Side-chain choices for a minibinder against E. coli Ribonuclease 3

The binder was modelled on a largely helical surface of the RNase III domain of Escherichia coli Ribonuclease 3, an enzyme that cleaves double-stranded RNA. That surface includes a couple of short loops and presents a mix of hydrophobic, acidic and basic side chains.

Target sequence: INRLQRKLGYTFNHQELLQQALTHRSASSKHNERLEFLGDSILSYVIANALYHRFPRVDEGDMSRMRATLVRGNTLAELAREFELGECLRLGPGELKSGGFRRESILADTVEALIGGVFLDSD

Starting binder, 64 residues with three helices: SREARLTRREDRLMQKVKRGELTKEEKEEFDRIADILEAMEPNPVFGEVVAYLLKKMVSDLFPF

This is the structural model for those sequences.
Amino acid sequence: INRLQRKLGYTFNHQELLQQALTHRSASSKHNERLEFLGDSILSYVIANALYHRFPRVDEGDMSRMRATLVRGNTLAELAREFELGECLRLGPGELKSGGFRRESILADTVEALIGGVFLDSD
Amino acid sequence: SREARLTRREDRLMQKVKRGELTKEEKEEFDRIADILEAMEPNPVFGEVVAYLLKKMVSDLFPF
């Protein structure tokens, strides 16, 4: 957990949000899916804002395609691997046995949940 | 103005990315733009994520 916060460059004020962001629905009713939903919207905004301000001649169609490429599940899963999130995930027994800590969808969802958690914790 | 010249250069680099025509030197310039975007974002986590994704997109297209 401390290593994860160092890799993020952010230390949570509310550690319960960090733990929730790292919790798959298989492990607890207090899981990360609502944080993922929030984080998906925040990520889309941050990317759209960056593209709008730094690439003003790129049209909307190209911006939409670039955003879709940037937020692909496999790309977010690669980012999750850079943060070593698999080691920090809380998974239920069945999901753990099936190798859920390496599953791209779970890893990508966790990245988005962390973004949602950071937004709430820093706000 | 200086901002207008920088913006036109950044747009040209993005068009080259779309065409698959980036040189190694231009990839390095794109990476510096991604670092600028990271620094401009008030939230350090969001900035880091955006910079990583942009660099990863180009690195996957141009494996230098």

All structures and effects on binding described here were computed, and none was measured. Each round made one mutation in the best design so far and was judged against that design.

Round 1. F to E at position 46 probably impaired binding, according to the prediction. In binder helix 3, F46 had nestled among the target's I42, V46, I115, V118 and F119, whereas the glutamate variant could not be placed reliably. A carboxylate is costly to bury among nonpolar side chains, and it presumably also left much of the ring's space empty. F46 stayed.

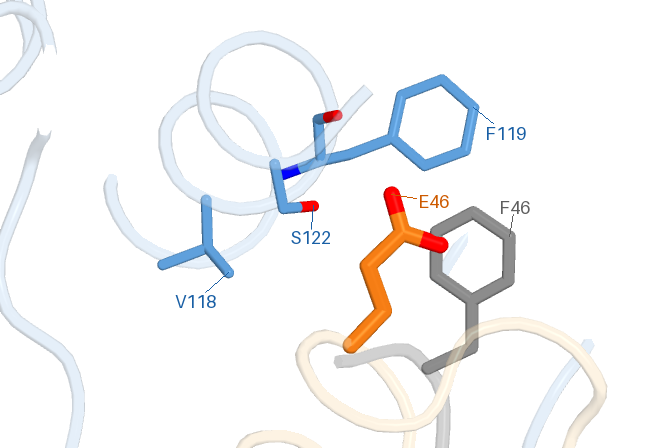
F to E at position 46, with the old binder laid onto the new pose, the old side chain in gray, the new one in orange, and target V118, F119 and S122 in blue. The close-ups each come from a single predicted structure, whose polar contacts are dashed; the text counts only contacts that most of the models share.

Round 2. V to I at position 49 was predicted to be favorable for binding. The valine, in helix 3, had touched target L79, and isoleucine kept that contact while also reaching target I115. Its extra carbon likely filled spare hydrophobic space, outweighing a lost contact between binder E48 and target F83. I49 was carried forward.

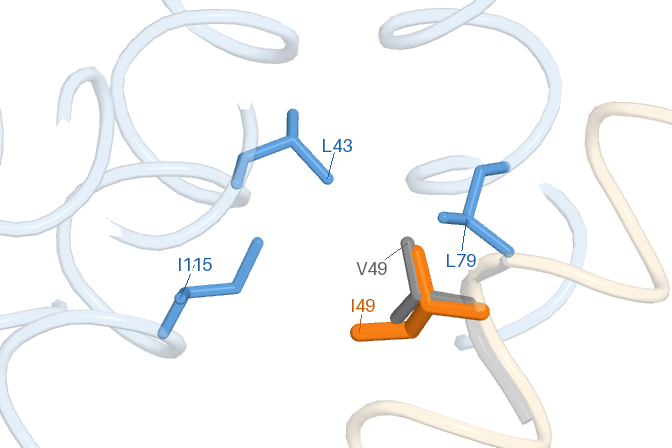
V to I at position 49, with target L43, L79 and I115.

Round 3. With K to E at position 18, the target was expected to be held about equally tightly. This helix 1 lysine had formed a salt bridge with target D62. Glutamate put a like charge beside D62 but still lay against it and target M66, while new hydrogen bonds joined binder N43 to target S122 and binder Y52 to target E82. Either the bridge was worth little or these shifts made up for it. The mutation was not kept.

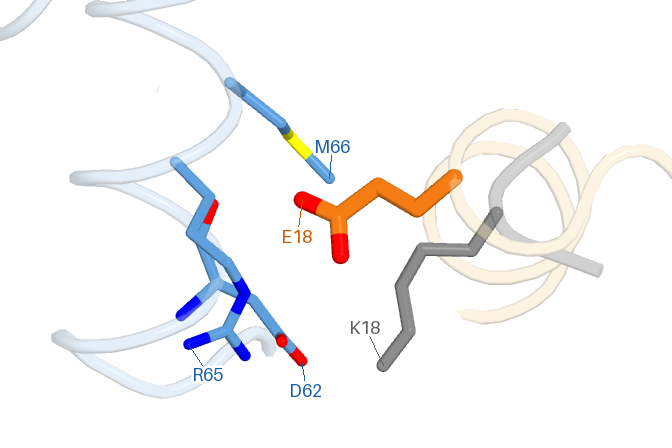
K to E at position 18, with target D62, R65 and M66.

Round 4. For the binder carrying K to Y at position 18, the modelled association was on par with the best design so far. Tyrosine gave up the salt bridge, rested against target V58, D62 and M66, and hydrogen-bonded to the backbone of D62. This looked like an even trade, and K18 remained.

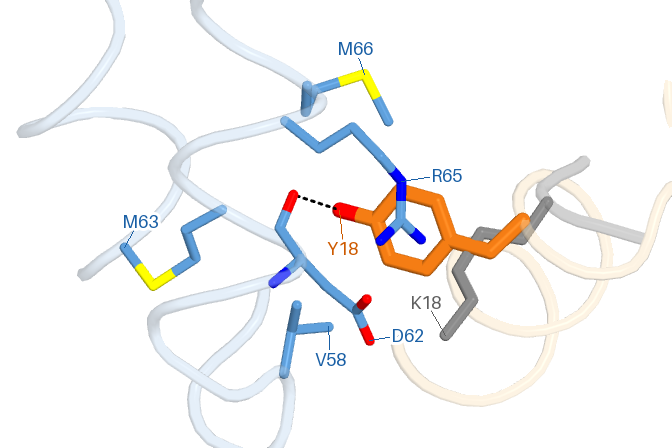
K to Y at position 18, with target V58, D62, M63, R65 and M66.

Round 5. V to I at position 45 was predicted to come out level with the best design so far. Near the start of helix 3, valine had contacted target Y10 and V118, while isoleucine contacted L8 and V118. One hydrophobic neighbor replaced another with no apparent benefit from the extra carbon, so V45 stayed.

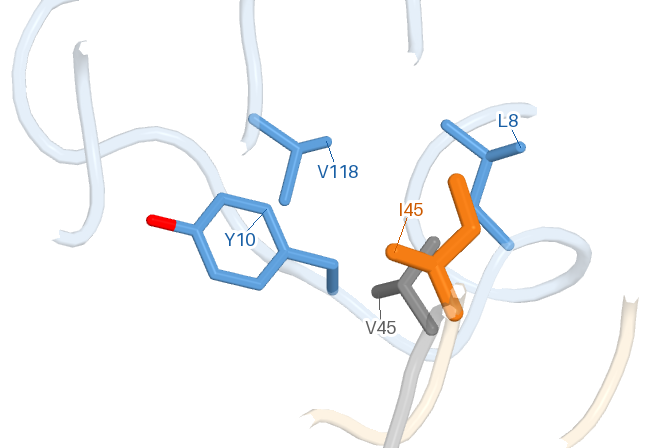
V to I at position 45, with target L8, Y10 and V118.

Round 6. K to R at position 18 probably made no difference to binding, going by the computation. Arginine preserved the salt bridge to target D62, although it also came near the positive charge of target R65. Three chemically different replacements had now tied with lysine, suggesting that this position had little preference. K18 was retained.

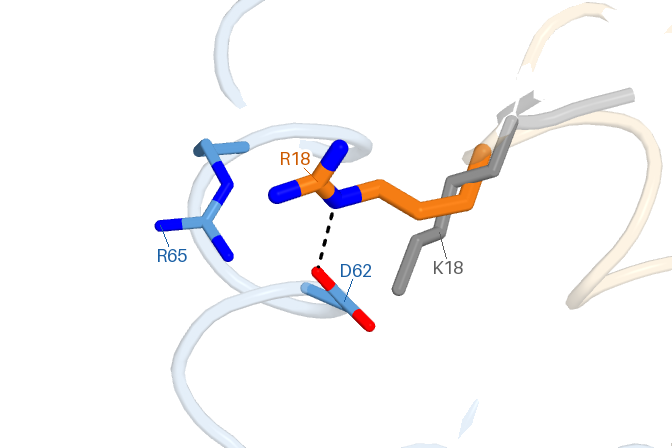
K to R at position 18, with target D62 and R65.

Round 7. M to F at position 57 was computed to be unfavorable for binding. Late in helix 3, methionine had lain against target T69 and L70, but with phenylalanine no dependable complex emerged. Both residues are hydrophobic, so shape was the likelier problem: a rigid ring may not fit where a flexible chain can. The mutation was dropped.

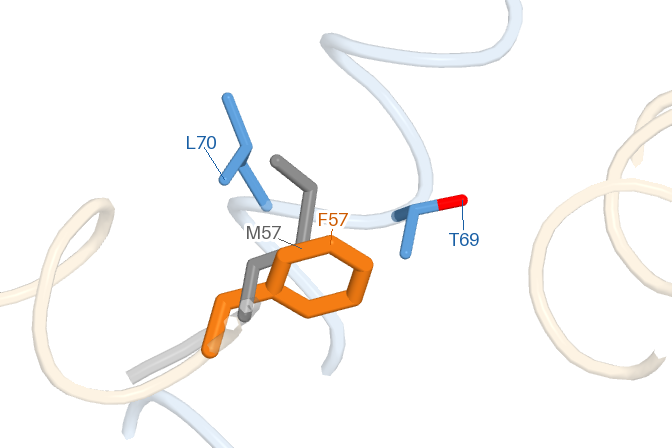
M to F at position 57, with target T69 and L70.

Round 8. With M to A at position 14, the target was expected to be held far more weakly. From helix 1, methionine had reached target F55, V58 and M66, and the alanine variant had no well-defined bound position. A lone methyl group presumably could not span that hydrophobic patch, depriving the helix of an anchor. M14 stayed.

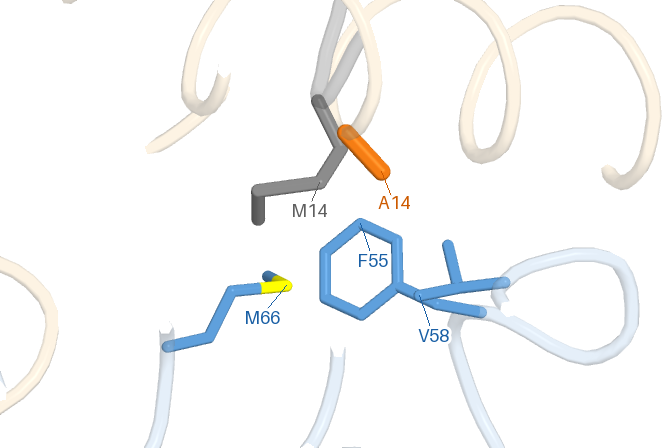
M to A at position 14, with target F55, V58 and M66.

Round 9. For the binder carrying I to E at position 33, the predicted association was disfavored relative to the best design so far. In helix 2, I33 had only grazed target R54 and F55, and the variant's placement was uncertain, so direct contacts did not explain the loss well. One possibility was that the charge disturbed packing between the binder's own helices. I33 was kept.

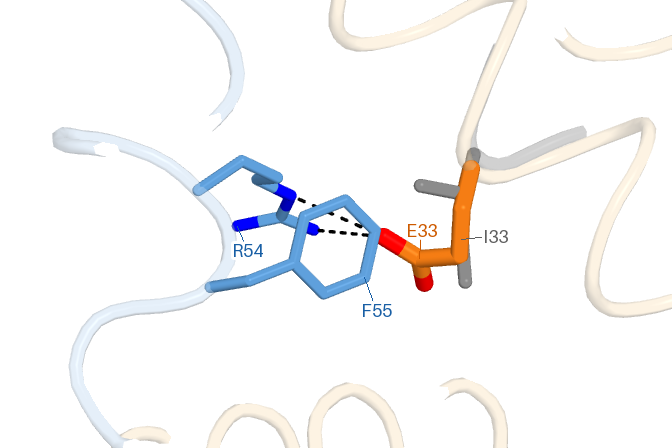
I to E at position 33, with target R54 and F55.

Round 10. Y to Q at position 52 was predicted to come out far behind the best design so far. This helix 3 tyrosine had leaned on target L79 and E82, whereas glutamine yielded no convincing arrangement of the two chains. Glutamine can still form hydrogen bonds, so the likely loss was the broad nonpolar face of the ring. The mutation was set aside.

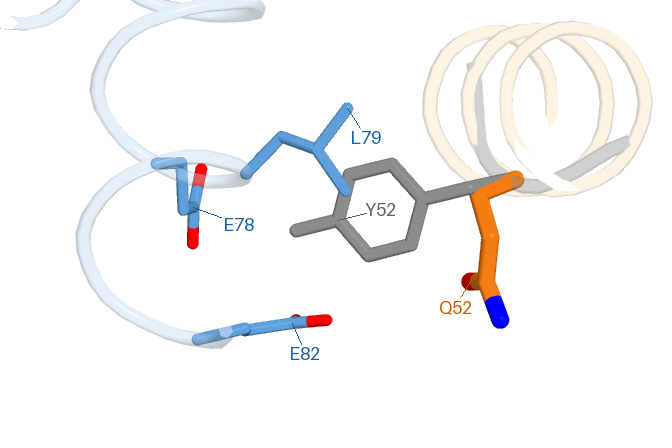
Y to Q at position 52, with target E78, L79 and E82.

Round 11. F to L at position 46 probably weakened binding, as modelled. The ring had occupied the pocket lined by target I42, V46, I115, V118 and F119, and the leucine variant could not be positioned with confidence. Together with the glutamate result, this suggested that the pocket called for phenylalanine's size or flat shape as well as its nonpolar character. F46 again stayed.

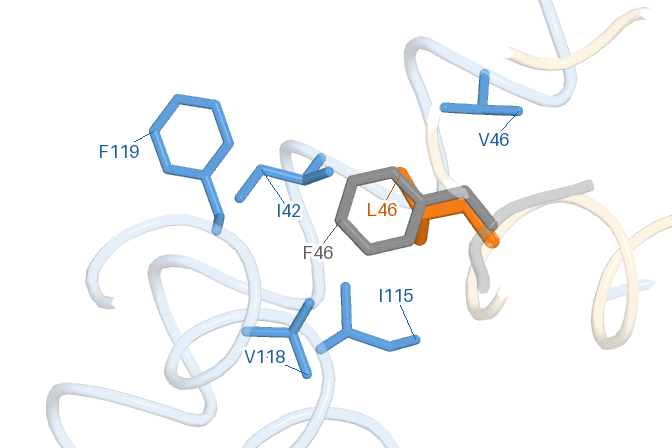
F to L at position 46, with target I42, V46, I115, V118 and F119.

Round 12. M to L at position 14 was neutral for predicted binding. Leucine met the same target residues as methionine, namely F55, V58 and M66. Set beside the alanine result, this implied that the site needed enough hydrophobic bulk, with no special role for sulfur. The tie left M14 in place.

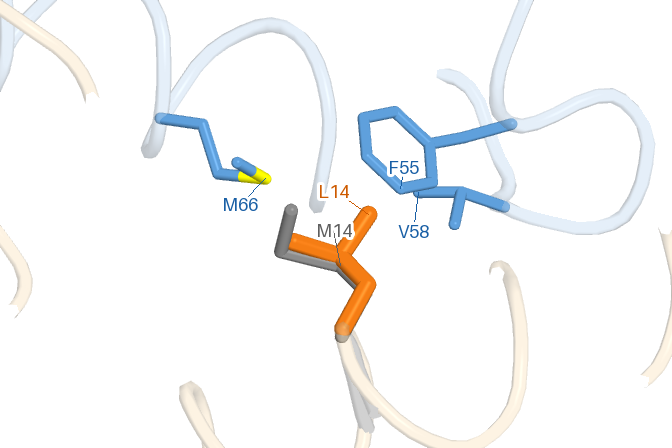
M to L at position 14, with target F55, V58 and M66.

Round 13. With Y to F at position 52, the target was expected to be held more tightly. Phenylalanine kept the contacts with target L79 and E82 and added E78. Farther away, binder F30 met target F55, and binder R8 no longer sat against the like-charged target R57. The ring seemed to be the useful part of tyrosine, perhaps settling better without its hydroxyl, though the distant shifts may also have helped. F52 was carried forward alongside I49.

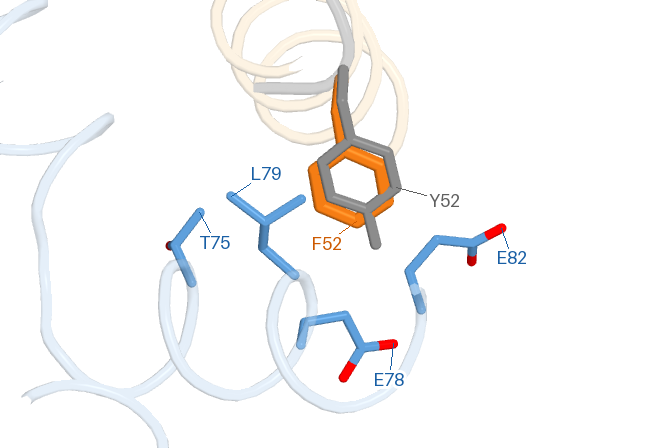
Y to F at position 52, with target T75, E78, L79 and E82.

Round 14. For the binder carrying V to Q at position 45, the computed association was strongly disfavored relative to the best design so far. Valine had by then been tucked against target L8, Y10 and V118, and glutamine left the binding mode unresolved. Since isoleucine had been tolerated earlier, placing a longer, polar side chain on this nonpolar patch was the likely cause. V45 remained.

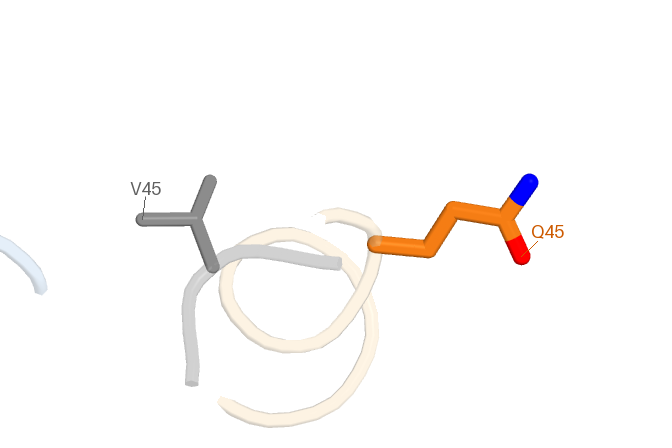
V to Q at position 45, with the old binder laid onto the new pose and no target residues drawn.

Round 15. E to L at position 10 was predicted to come out ahead of the best design so far. In helix 1, glutamate had formed a salt bridge with target R54 and touched target F55, while leucine kept only the F55 contact. A nonpolar neighbor for that ring was plausibly worth more than the ion pair, whose partners must shed water to meet. L10 was adopted.

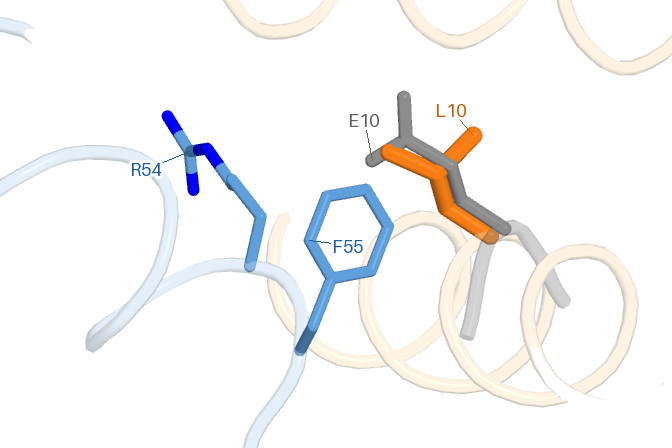
E to L at position 10, with target R54 and F55.

The best design overall combined E to L at position 10, V to I at position 49 and Y to F at position 52. It ranked far above the start in predicted binding, although confidence in its modelled interface was only moderate.

Final binder: SREARLTRRLDRLMQKVKRGELTKEEKEEFDRIADILEAMEPNPVFGEIVAFLLKKMVSDLFPF

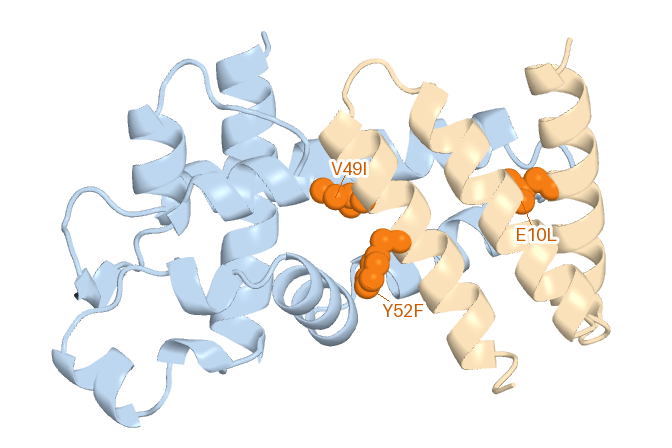
The whole final complex, with the target in pale blue, the binder in pale orange, and the side chains that differ from the start as orange spheres.

What the predictions favored against this target was well-fitted hydrophobic contact from two binder helices. Helix 3 did best with valine or isoleucine at position 45, phenylalanine at 46 in the pocket around target I115 and F119, isoleucine at 49 spanning target L79 and I115, phenylalanine at 52 over target L79, and flexible methionine at 57. Helix 1 did best with leucine at 10 and either methionine or leucine at 14, both positions bearing on target F55. Salt bridges to target R54, R57, D62 and E78 were present in the final model, but binder position 18, facing D62, accepted positive, negative and aromatic side chains alike.

The predictions argued against glutamine at binder positions 45 and 52, glutamate at 33 and 46, shrinking 14 to alanine or 46 to leucine, and putting a rigid phenylalanine at 57. At the main contact positions, they favored nonpolar side chains matched to each patch in both size and shape.